Designing a nanobody against ThiS

An arginine on a helix, offering both a positive charge and a long greasy stem, marks this site on the thiamine biosynthesis protein ThiS. All structures here are computed, and every effect on binding is inferred from those models rather than measured.

The target sequence: MEILLNGEIYKIPENYALSDLIMRLNLQEKRIAVEINEDIIPRSQYIHRCLQSGDKVEIVHAIGGGSN

The starting nanobody: EVQLVESGGGLVQPGGSLRLSCAASGFSISTYTMAWFRQAPGKEREFVAESLVSGRAFYGASVVGRFTMSRDDSKNTVYLQMNSLRAEDTAVYYCAAIRHTLEGPSTTYWGQGTLVTVSS

Structure prediction before any mutation:
Amino acid sequence: MEILLNGEIYKIPENYALSDLIMRLNLQEKRIAVEINEDIIPRSQYIHRCLQSGDKVEIVHAIGGGSN
Amino acid sequence: EVQLVESGGGLVQPGGSLRLSCAASGFSISTYTMAWFRQAPGKEREFVAESLVSGRAFYGASVVGRFTMSRDDSKNTVYLQMNSLRAEDTAVYYCAAIRHTLEGPSTTYWGQGTLVTVSS
């Protein structure tokens, strides 16, 4: 299925949760902020949020020198 | 040097089973998304399965329910158990190790492929 990841079409397998996407992108140990369809998703909810085709996912590094 | 070596391919009857192996060397699979792809003659490469570093596995629609992917990080090896094989599963099967990034291109290593033939 396809999502929009930071404004670009991004192809993922069916049945991904947000936590799976974060794991795929190697971001599980990084400080990040995530929005889906303009809603902020807290880290505690990553495993509960199932991604759907056409979801607009925005991921940004939170801060400060350590995230890079 | 980085290598992925597939094995376990061969000739099998429809309805049969095969187990493919992919042994990695030169790197640890523990930090990679591992995947299987296949390519039949004259067709584009098709996604078969992937295993995230968490161990969760995901499958293409044409194989879901019949194939099971697993990883054994202690042996640096991934497996594809293929059950209920059909003639349409005939292809060269490729192992891949993929490191995705949020920005920029993914890094992908490919194996040489192993041939699976399902004869009617």
């Amino acid at each position: 299925m396809e999502i929009l990841l930071n404004g670009e079409i991004y192809k993922i397998p069916e049945n991904y949760a947000l936590s799976d996407l974060i794991m795929r992108l190697n971001l599980q140990e990084k400080r990040i902020a995530v929005e889906i369809n303009e809603d902020i998703i807290p880290r505690s909810q990553y495993i509960h949020r199932c991604l759907q085709s056409g979801d607009k996912v925005e991921i940004v590094h939170a801060i400060g020198g350590g995230s890079n | 040097e980085v290598q992925l070596v597939e094995s376990g391919g061969g000739l099998v009857q429809p309805g049969g089973s095969l187990r493919l192996s992919c042994a990695a060397s030169g790197f640890s699979i523990s930090t990679y998304t591992m995947a299987w792809f296949r390519q039949a003659p004259g067709k584009e490469r098709e996604f078969v399965a992937e295993s995230l570093v968490s161990g969760r596995a995901f499958y293409g629609a044409s194989v879901v329910g019949r194939f099971t992917m697993s990883r054994d990080d202690s042996k640096n090896t991934v497996y594809l158990q293929m059950n209920s094989l059909r003639a349409e599963d005939t292809a060269v099967y490729y192992c891949a190790a993929i490191r995705h990034t949020l920005e920029g291109p993914s890094t992908t290593y490919w194996g040489q492929g192993t041939l699976v033939t399902v004869s009617s």

Numbering runs sequentially along each chain, not by an antibody scheme. That arginine is target Arg24, on a helical stretch with Asp20, Met23 and Leu25. Target loops supply Pro13, Asn15, Tyr16, Asn26 and Leu27, and strands supply Leu5, Tyr10 and Ile59. Every mutation is in the nanobody, and each mutant is compared with the baseline, the best design so far.

Q: What happens on changing histidine 100 to tyrosine in CDR3?

A: Predicted binding is essentially unchanged. Either ring rests against target Arg24, though tyrosine lacks histidine's backbone hydrogen bond to target Asn26. The starting design remains the baseline.

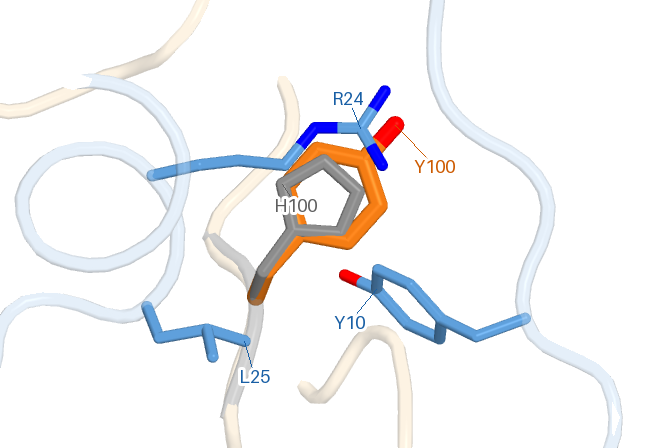
Histidine 100 (gray, old) to tyrosine (orange, new), with target Tyr10, Arg24 and Leu25 in blue. In every panel, a dashed line is a polar contact in that particular model; the description keeps to bonds found in a majority of the models.

Q: What about glutamate 50 to tyrosine in CDR2?

A: Predicted binding is greatly reduced. Glu50 touches target Pro13 and Tyr16, hydrogen-bonds to Tyr16 and forms a salt bridge with Arg24. A bulky neutral ring cannot supply that charge pairing, which may be why no reliable complex emerges.

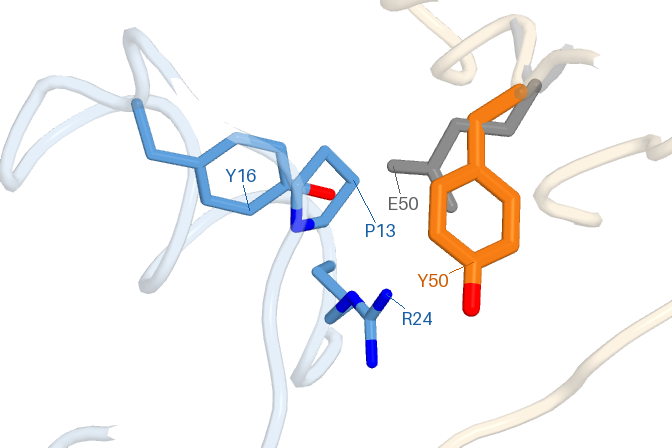
Glutamate 50 to tyrosine, overlaid on the baseline pose near target Pro13, Tyr16 and Arg24.

Q: How does glutamate 50 to arginine fare alongside arginine 56 to lysine, also in CDR2?

A: The mutant badly underperforms in silico, with no dependable pose. Lysine could in principle keep Arg56's salt bridge to target Asp20, whereas Arg50 would face target Arg24 with a like charge. The charge reversal is the likelier culprit, though it is not isolated here.

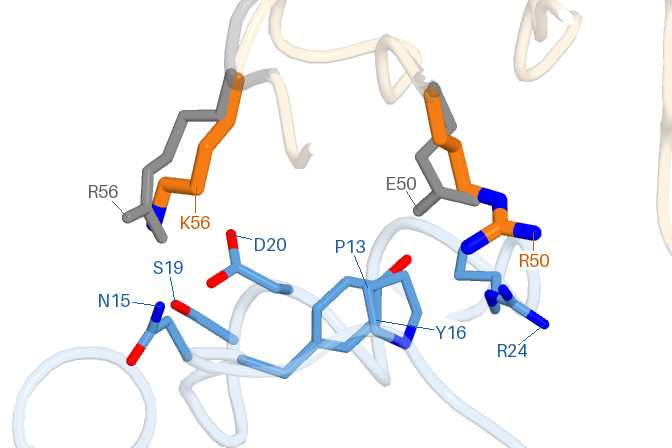
Glutamate 50 to arginine and arginine 56 to lysine, overlaid on the baseline pose near target Tyr16, Asp20 and Arg24.

Q: And glutamate 50 to leucine?

A: This is predicted to be severely damaging, and the docking becomes uncertain. Leucine is close to glutamate in size but can neither hydrogen-bond to target Tyr16 nor pair with Arg24. All three replacements remove the acid, suggesting that it matters more than bulk.

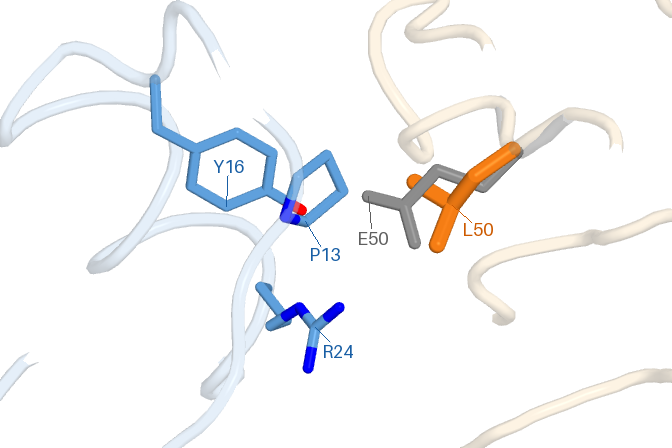
Glutamate 50 to leucine, overlaid on the baseline pose near target Pro13, Tyr16 and Arg24.

Q: What follows from leucine 52 to glutamine in CDR2 with leucine 102 to proline in CDR3?

A: The mutant is a far poorer predicted binder and finds no convincing pose. Leu52 lies against target Tyr16, Asp20 and Arg24, while Leu102 meets the nonpolar Leu5, Leu27 and Ile59. Glutamine adds polarity and proline constrains the backbone, so either could be responsible.

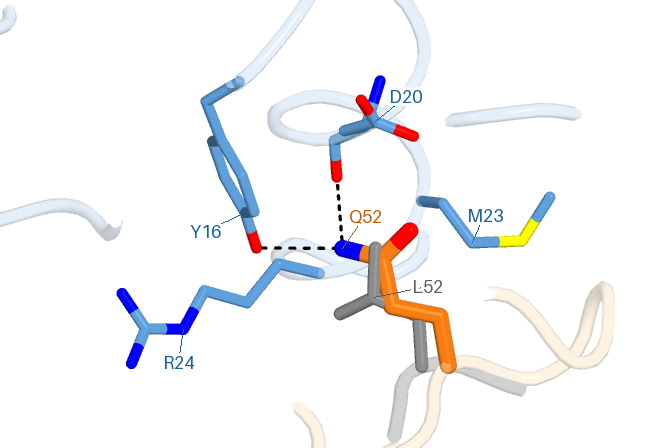
Leucine 52 to glutamine, with target Tyr16, Asp20, Met23 and Arg24.

Q: What if serine 54 to asparagine in CDR2 accompanies histidine 100 to tyrosine?

A: Predicted binding is improved, and both mutations enter the baseline. Position 54 still touches target Met23 and position 100 still touches Arg24, while nanobody Glu50 loses its packing against target Tyr16. Tyr100 alone was neutral, which points to Asn54 or the combination, but the contacts do not explain the gain.

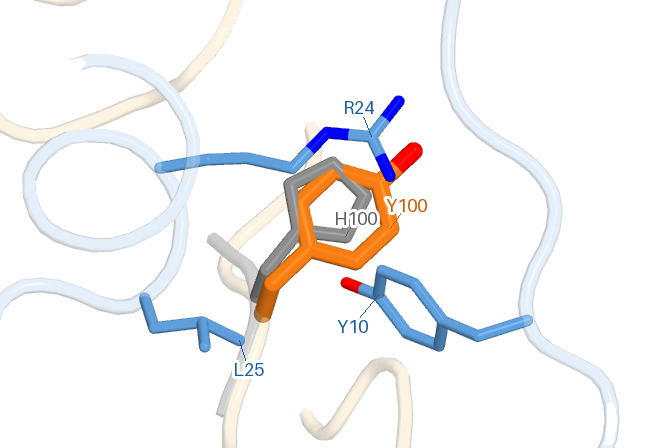
Histidine 100 to tyrosine, with target Tyr10, Arg24 and Leu25.

Q: How do leucine 52 to tyrosine and phenylalanine 58 to asparagine, both in CDR2, do together?

A: The pair is predicted to bind much more weakly, with no trustworthy placement. Leu52 nestles among target Tyr16, Asp20, Met23 and Arg24, where tyrosine may be too large. Phe58 covers target Pro13, Asn15, Tyr16 and Asp20, a surface that asparagine could hardly span. Their effects cannot be separated.

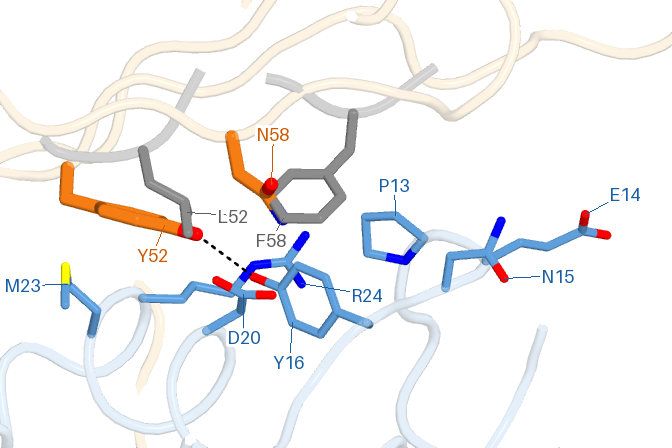
Leucine 52 to tyrosine and phenylalanine 58 to asparagine, with target Pro13, Tyr16, Asp20 and Arg24.

Q: What does leucine 52 to methionine do?

A: It underperforms in silico. Methionine reaches the same target residues, and nanobody Glu103 even gains a hydrogen bond to target His61. The contacts leave the loss unexplained, though leucine's branched, less flexible shape may fit better.

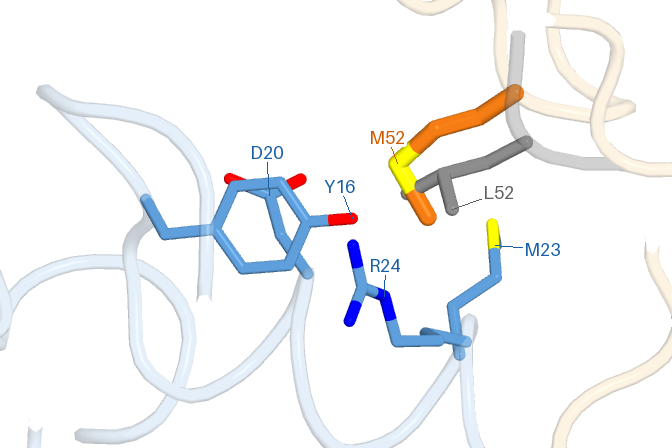
Leucine 52 to methionine, with target Tyr16, Asp20, Met23 and Arg24.

Q: What about phenylalanine 58 to leucine with tyrosine 100 to leucine?

A: Predicted binding is sharply reduced, and the model settles on no clear pose. One lost ring covered the target's loop around Pro13, and the other rested on Arg24. Leucine keeps hydrophobic character without a flat face, which may matter at either position.

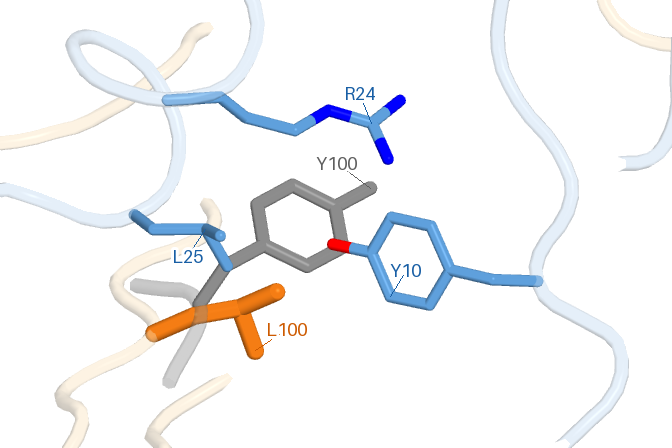
Tyrosine 100 to leucine, overlaid on the baseline pose near target Tyr10, Arg24 and Leu25.

Q: What is the effect of arginine 56 to lysine alone?

A: It is predicted to be tolerated, and the baseline stays. Lysine keeps the salt bridge to target Asp20 and also packs against it. This supports blaming Arg50 in the earlier double mutant.

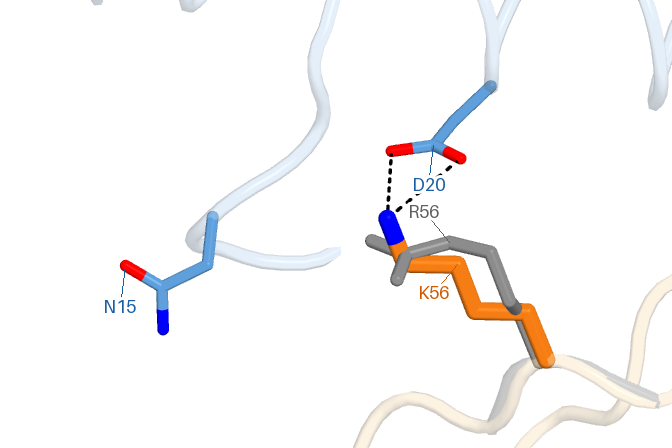
Arginine 56 to lysine, with target Asn15 and Asp20.

Q: And arginine 56 to glutamine with threonine 101 to asparagine in CDR3?

A: Predicted binding is about the same, so neither is kept. Gln56 gives up the salt bridge and only grazes target Asp20. Thr101 had brushed target Leu25, whereas Asn101 makes a backbone hydrogen bond to target Tyr10, and nanobody Leu102 slips off target Leu27. Either the salt bridge is dispensable or the new bond offsets its loss.

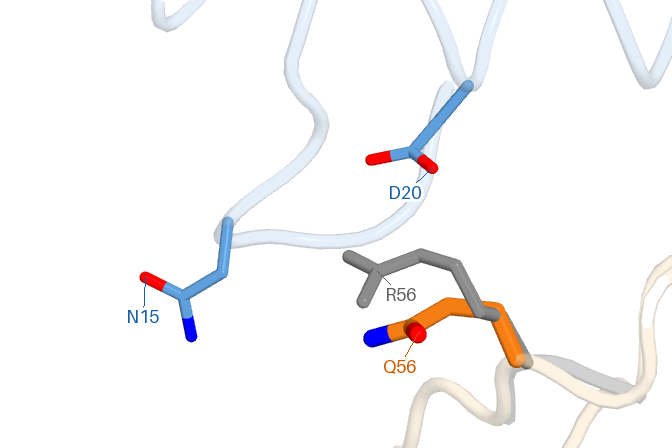
Arginine 56 to glutamine, with target Asn15 and Asp20.

Q: What comes of arginine 56 to tyrosine with leucine 102 to asparagine?

A: The mutant is a much poorer predicted binder. Tyr56 scarcely reaches target Asp20, and Asn102 touches target Leu5 instead of Leu27 and Ile59. Since the previous mutant coped without the salt bridge, a polar amide on this greasy patch is the stronger suspect, although Tyr56 may contribute.

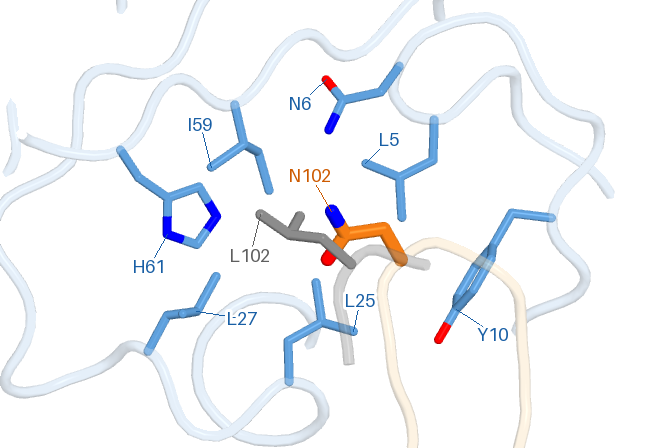
Leucine 102 to asparagine, with target Leu5, Leu27 and Ile59.

Q: How does threonine 101 to valine fare?

A: It outperforms the baseline in silico and is carried forward. Valine swaps a hydroxyl for a methyl group and, like threonine, only skims target Leu25. However, nanobody Tyr100 gains a backbone hydrogen bond to target Asn26, so the benefit may come from how the loop sits.

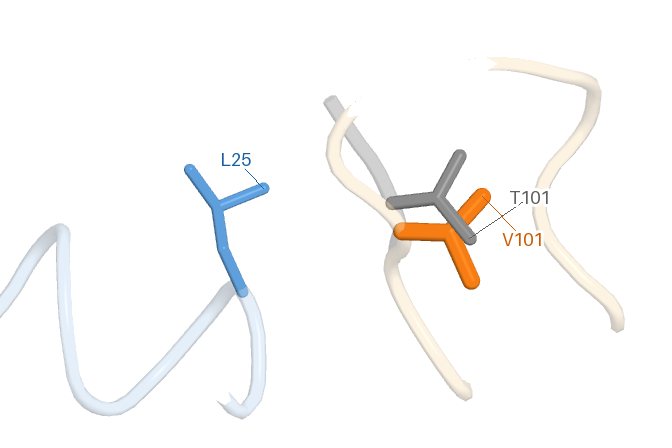
Threonine 101 to valine, with target Leu25.

Q: What about tyrosine 100 to valine?

A: This is predicted to be highly damaging. Tyr100 packs against and hydrogen-bonds to target Arg24, and its backbone bonds to Asn26, but valine touches only Leu25. The interface also shifts: nanobody Thr33 and Glu50 gain packing on target Arg24 and Pro13 respectively, while Leu52, Phe58 and Leu102 lose target Tyr16, Asn15 and Leu5. A ring here appears to steady the whole arrangement.

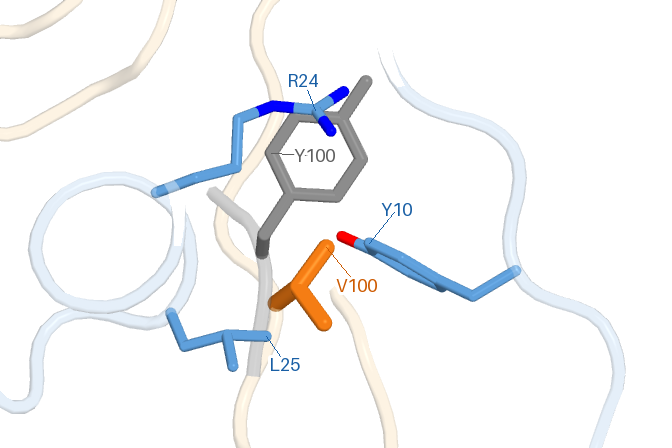
Tyrosine 100 to valine, with target Tyr10, Arg24 and Leu25.

Q: What happens with valine 53 to histidine in CDR2 plus phenylalanine 58 to serine?

A: Predicted binding is greatly reduced. His53 keeps valine's contact with target Met23 and adds hydrogen bonds to that residue's backbone and to Asn26. Ser58, though, retains only target Pro13, abandoning Asn15, Tyr16 and Asp20. The lost ring probably outweighs the new bonds, but neither mutation is tested alone.

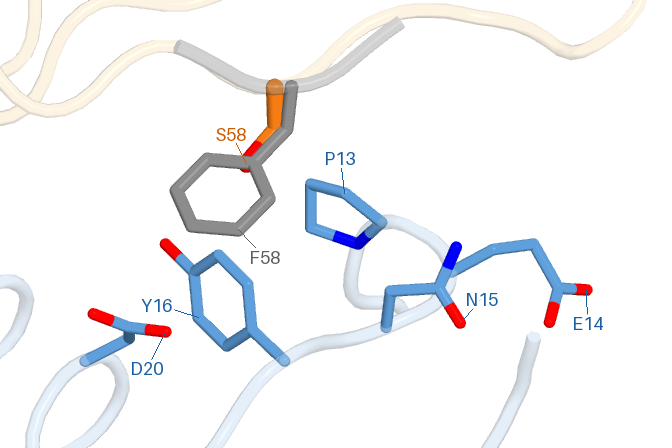
Phenylalanine 58 to serine, with target Pro13, Asn15, Tyr16 and Asp20.

Q: How about asparagine 54 to glycine with tyrosine 100 to phenylalanine?

A: The mutant is predicted to bind more weakly. Gly54 has no lasting contact with target Met23. Phe100 keeps the packing on target Arg24 and the backbone bond to Asn26, and adds Leu25, but loses the hydrogen bond to Arg24. Either loss could account for the decline.

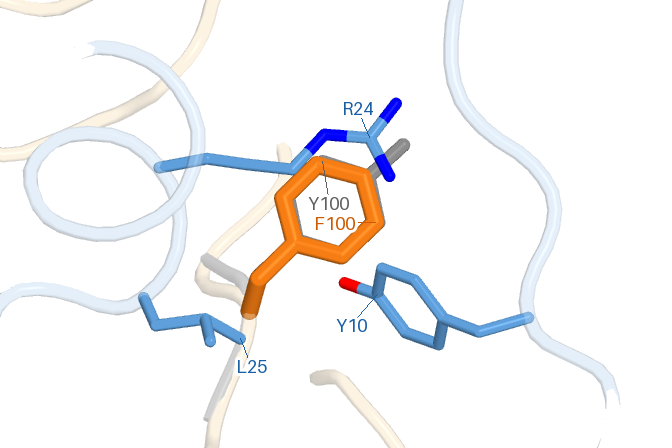
Tyrosine 100 to phenylalanine, with target Tyr10, Arg24 and Leu25.

Q: What does arginine 99 to tyrosine in CDR3 do?

A: It is predicted to be advantageous and joins the baseline. Arg99 hardly meets target Asn26, whereas tyrosine packs against it. A flat ring plausibly suits the planar amide better than a flexible, charged chain does.

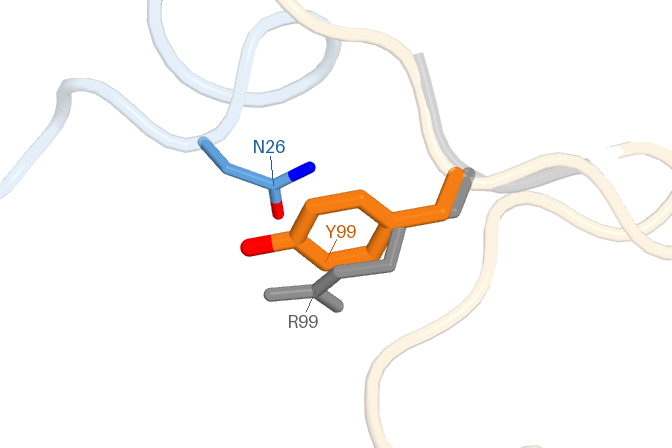
Arginine 99 to tyrosine, with target Asn26.

Q: And asparagine 54 to arginine?

A: Predicted binding is reduced. Arg54 still touches target Met23, but nanobody Val53 loses its own contact there. The longer side chain may disturb how CDR2 sits on the helix.

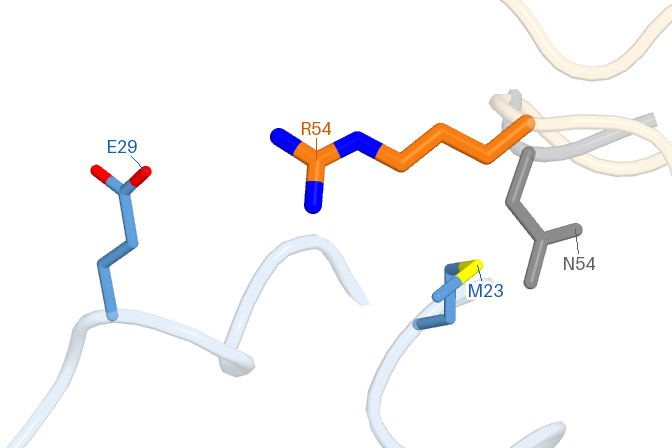
Asparagine 54 to arginine, with target Met23 and Glu29.

The best design overall carries serine 54 to asparagine, arginine 99 to tyrosine, histidine 100 to tyrosine and threonine 101 to valine. It far outperforms the starting nanobody in silico, and its interface is predicted with confidence.

Its sequence: EVQLVESGGGLVQPGGSLRLSCAASGFSISTYTMAWFRQAPGKEREFVAESLVNGRAFYGASVVGRFTMSRDDSKNTVYLQMNSLRAEDTAVYYCAAIYYVLEGPSTTYWGQGTLVTVSS

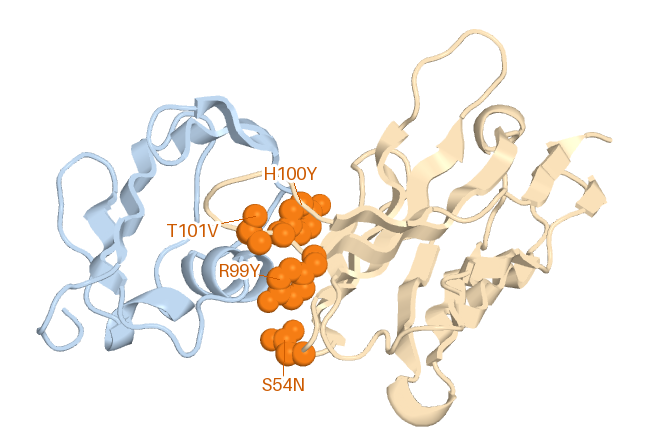
The final complex, with the target pale blue, the nanobody pale orange and the changed side chains as orange spheres.

So what does ThiS want from a binder? The predictions favor surrounding target Arg24 with an acid at nanobody position 50, which also bonds to target Tyr16, a leucine at 52 and a ring such as tyrosine at 100. They favor keeping Phe58 over the target's Pro13 loop, beside framework Phe47, and Leu102 on target Leu5, Leu27 and Ile59, though the evidence for 58 and 102 comes only from double mutants.

Around that core, the models prefer Val53 and a modest side chain such as Asn54 against target Met23, Tyr99 against target Asn26, and valine at 101. Position 56, facing target Asp20, accepts arginine or lysine and perhaps glutamine. The changes to avoid, on these predictions, are removing the acid at 50, replacing the leucine at 52, shrinking the rings at 58 or 100, lengthening 54 to arginine, and putting a polar residue or proline at 102.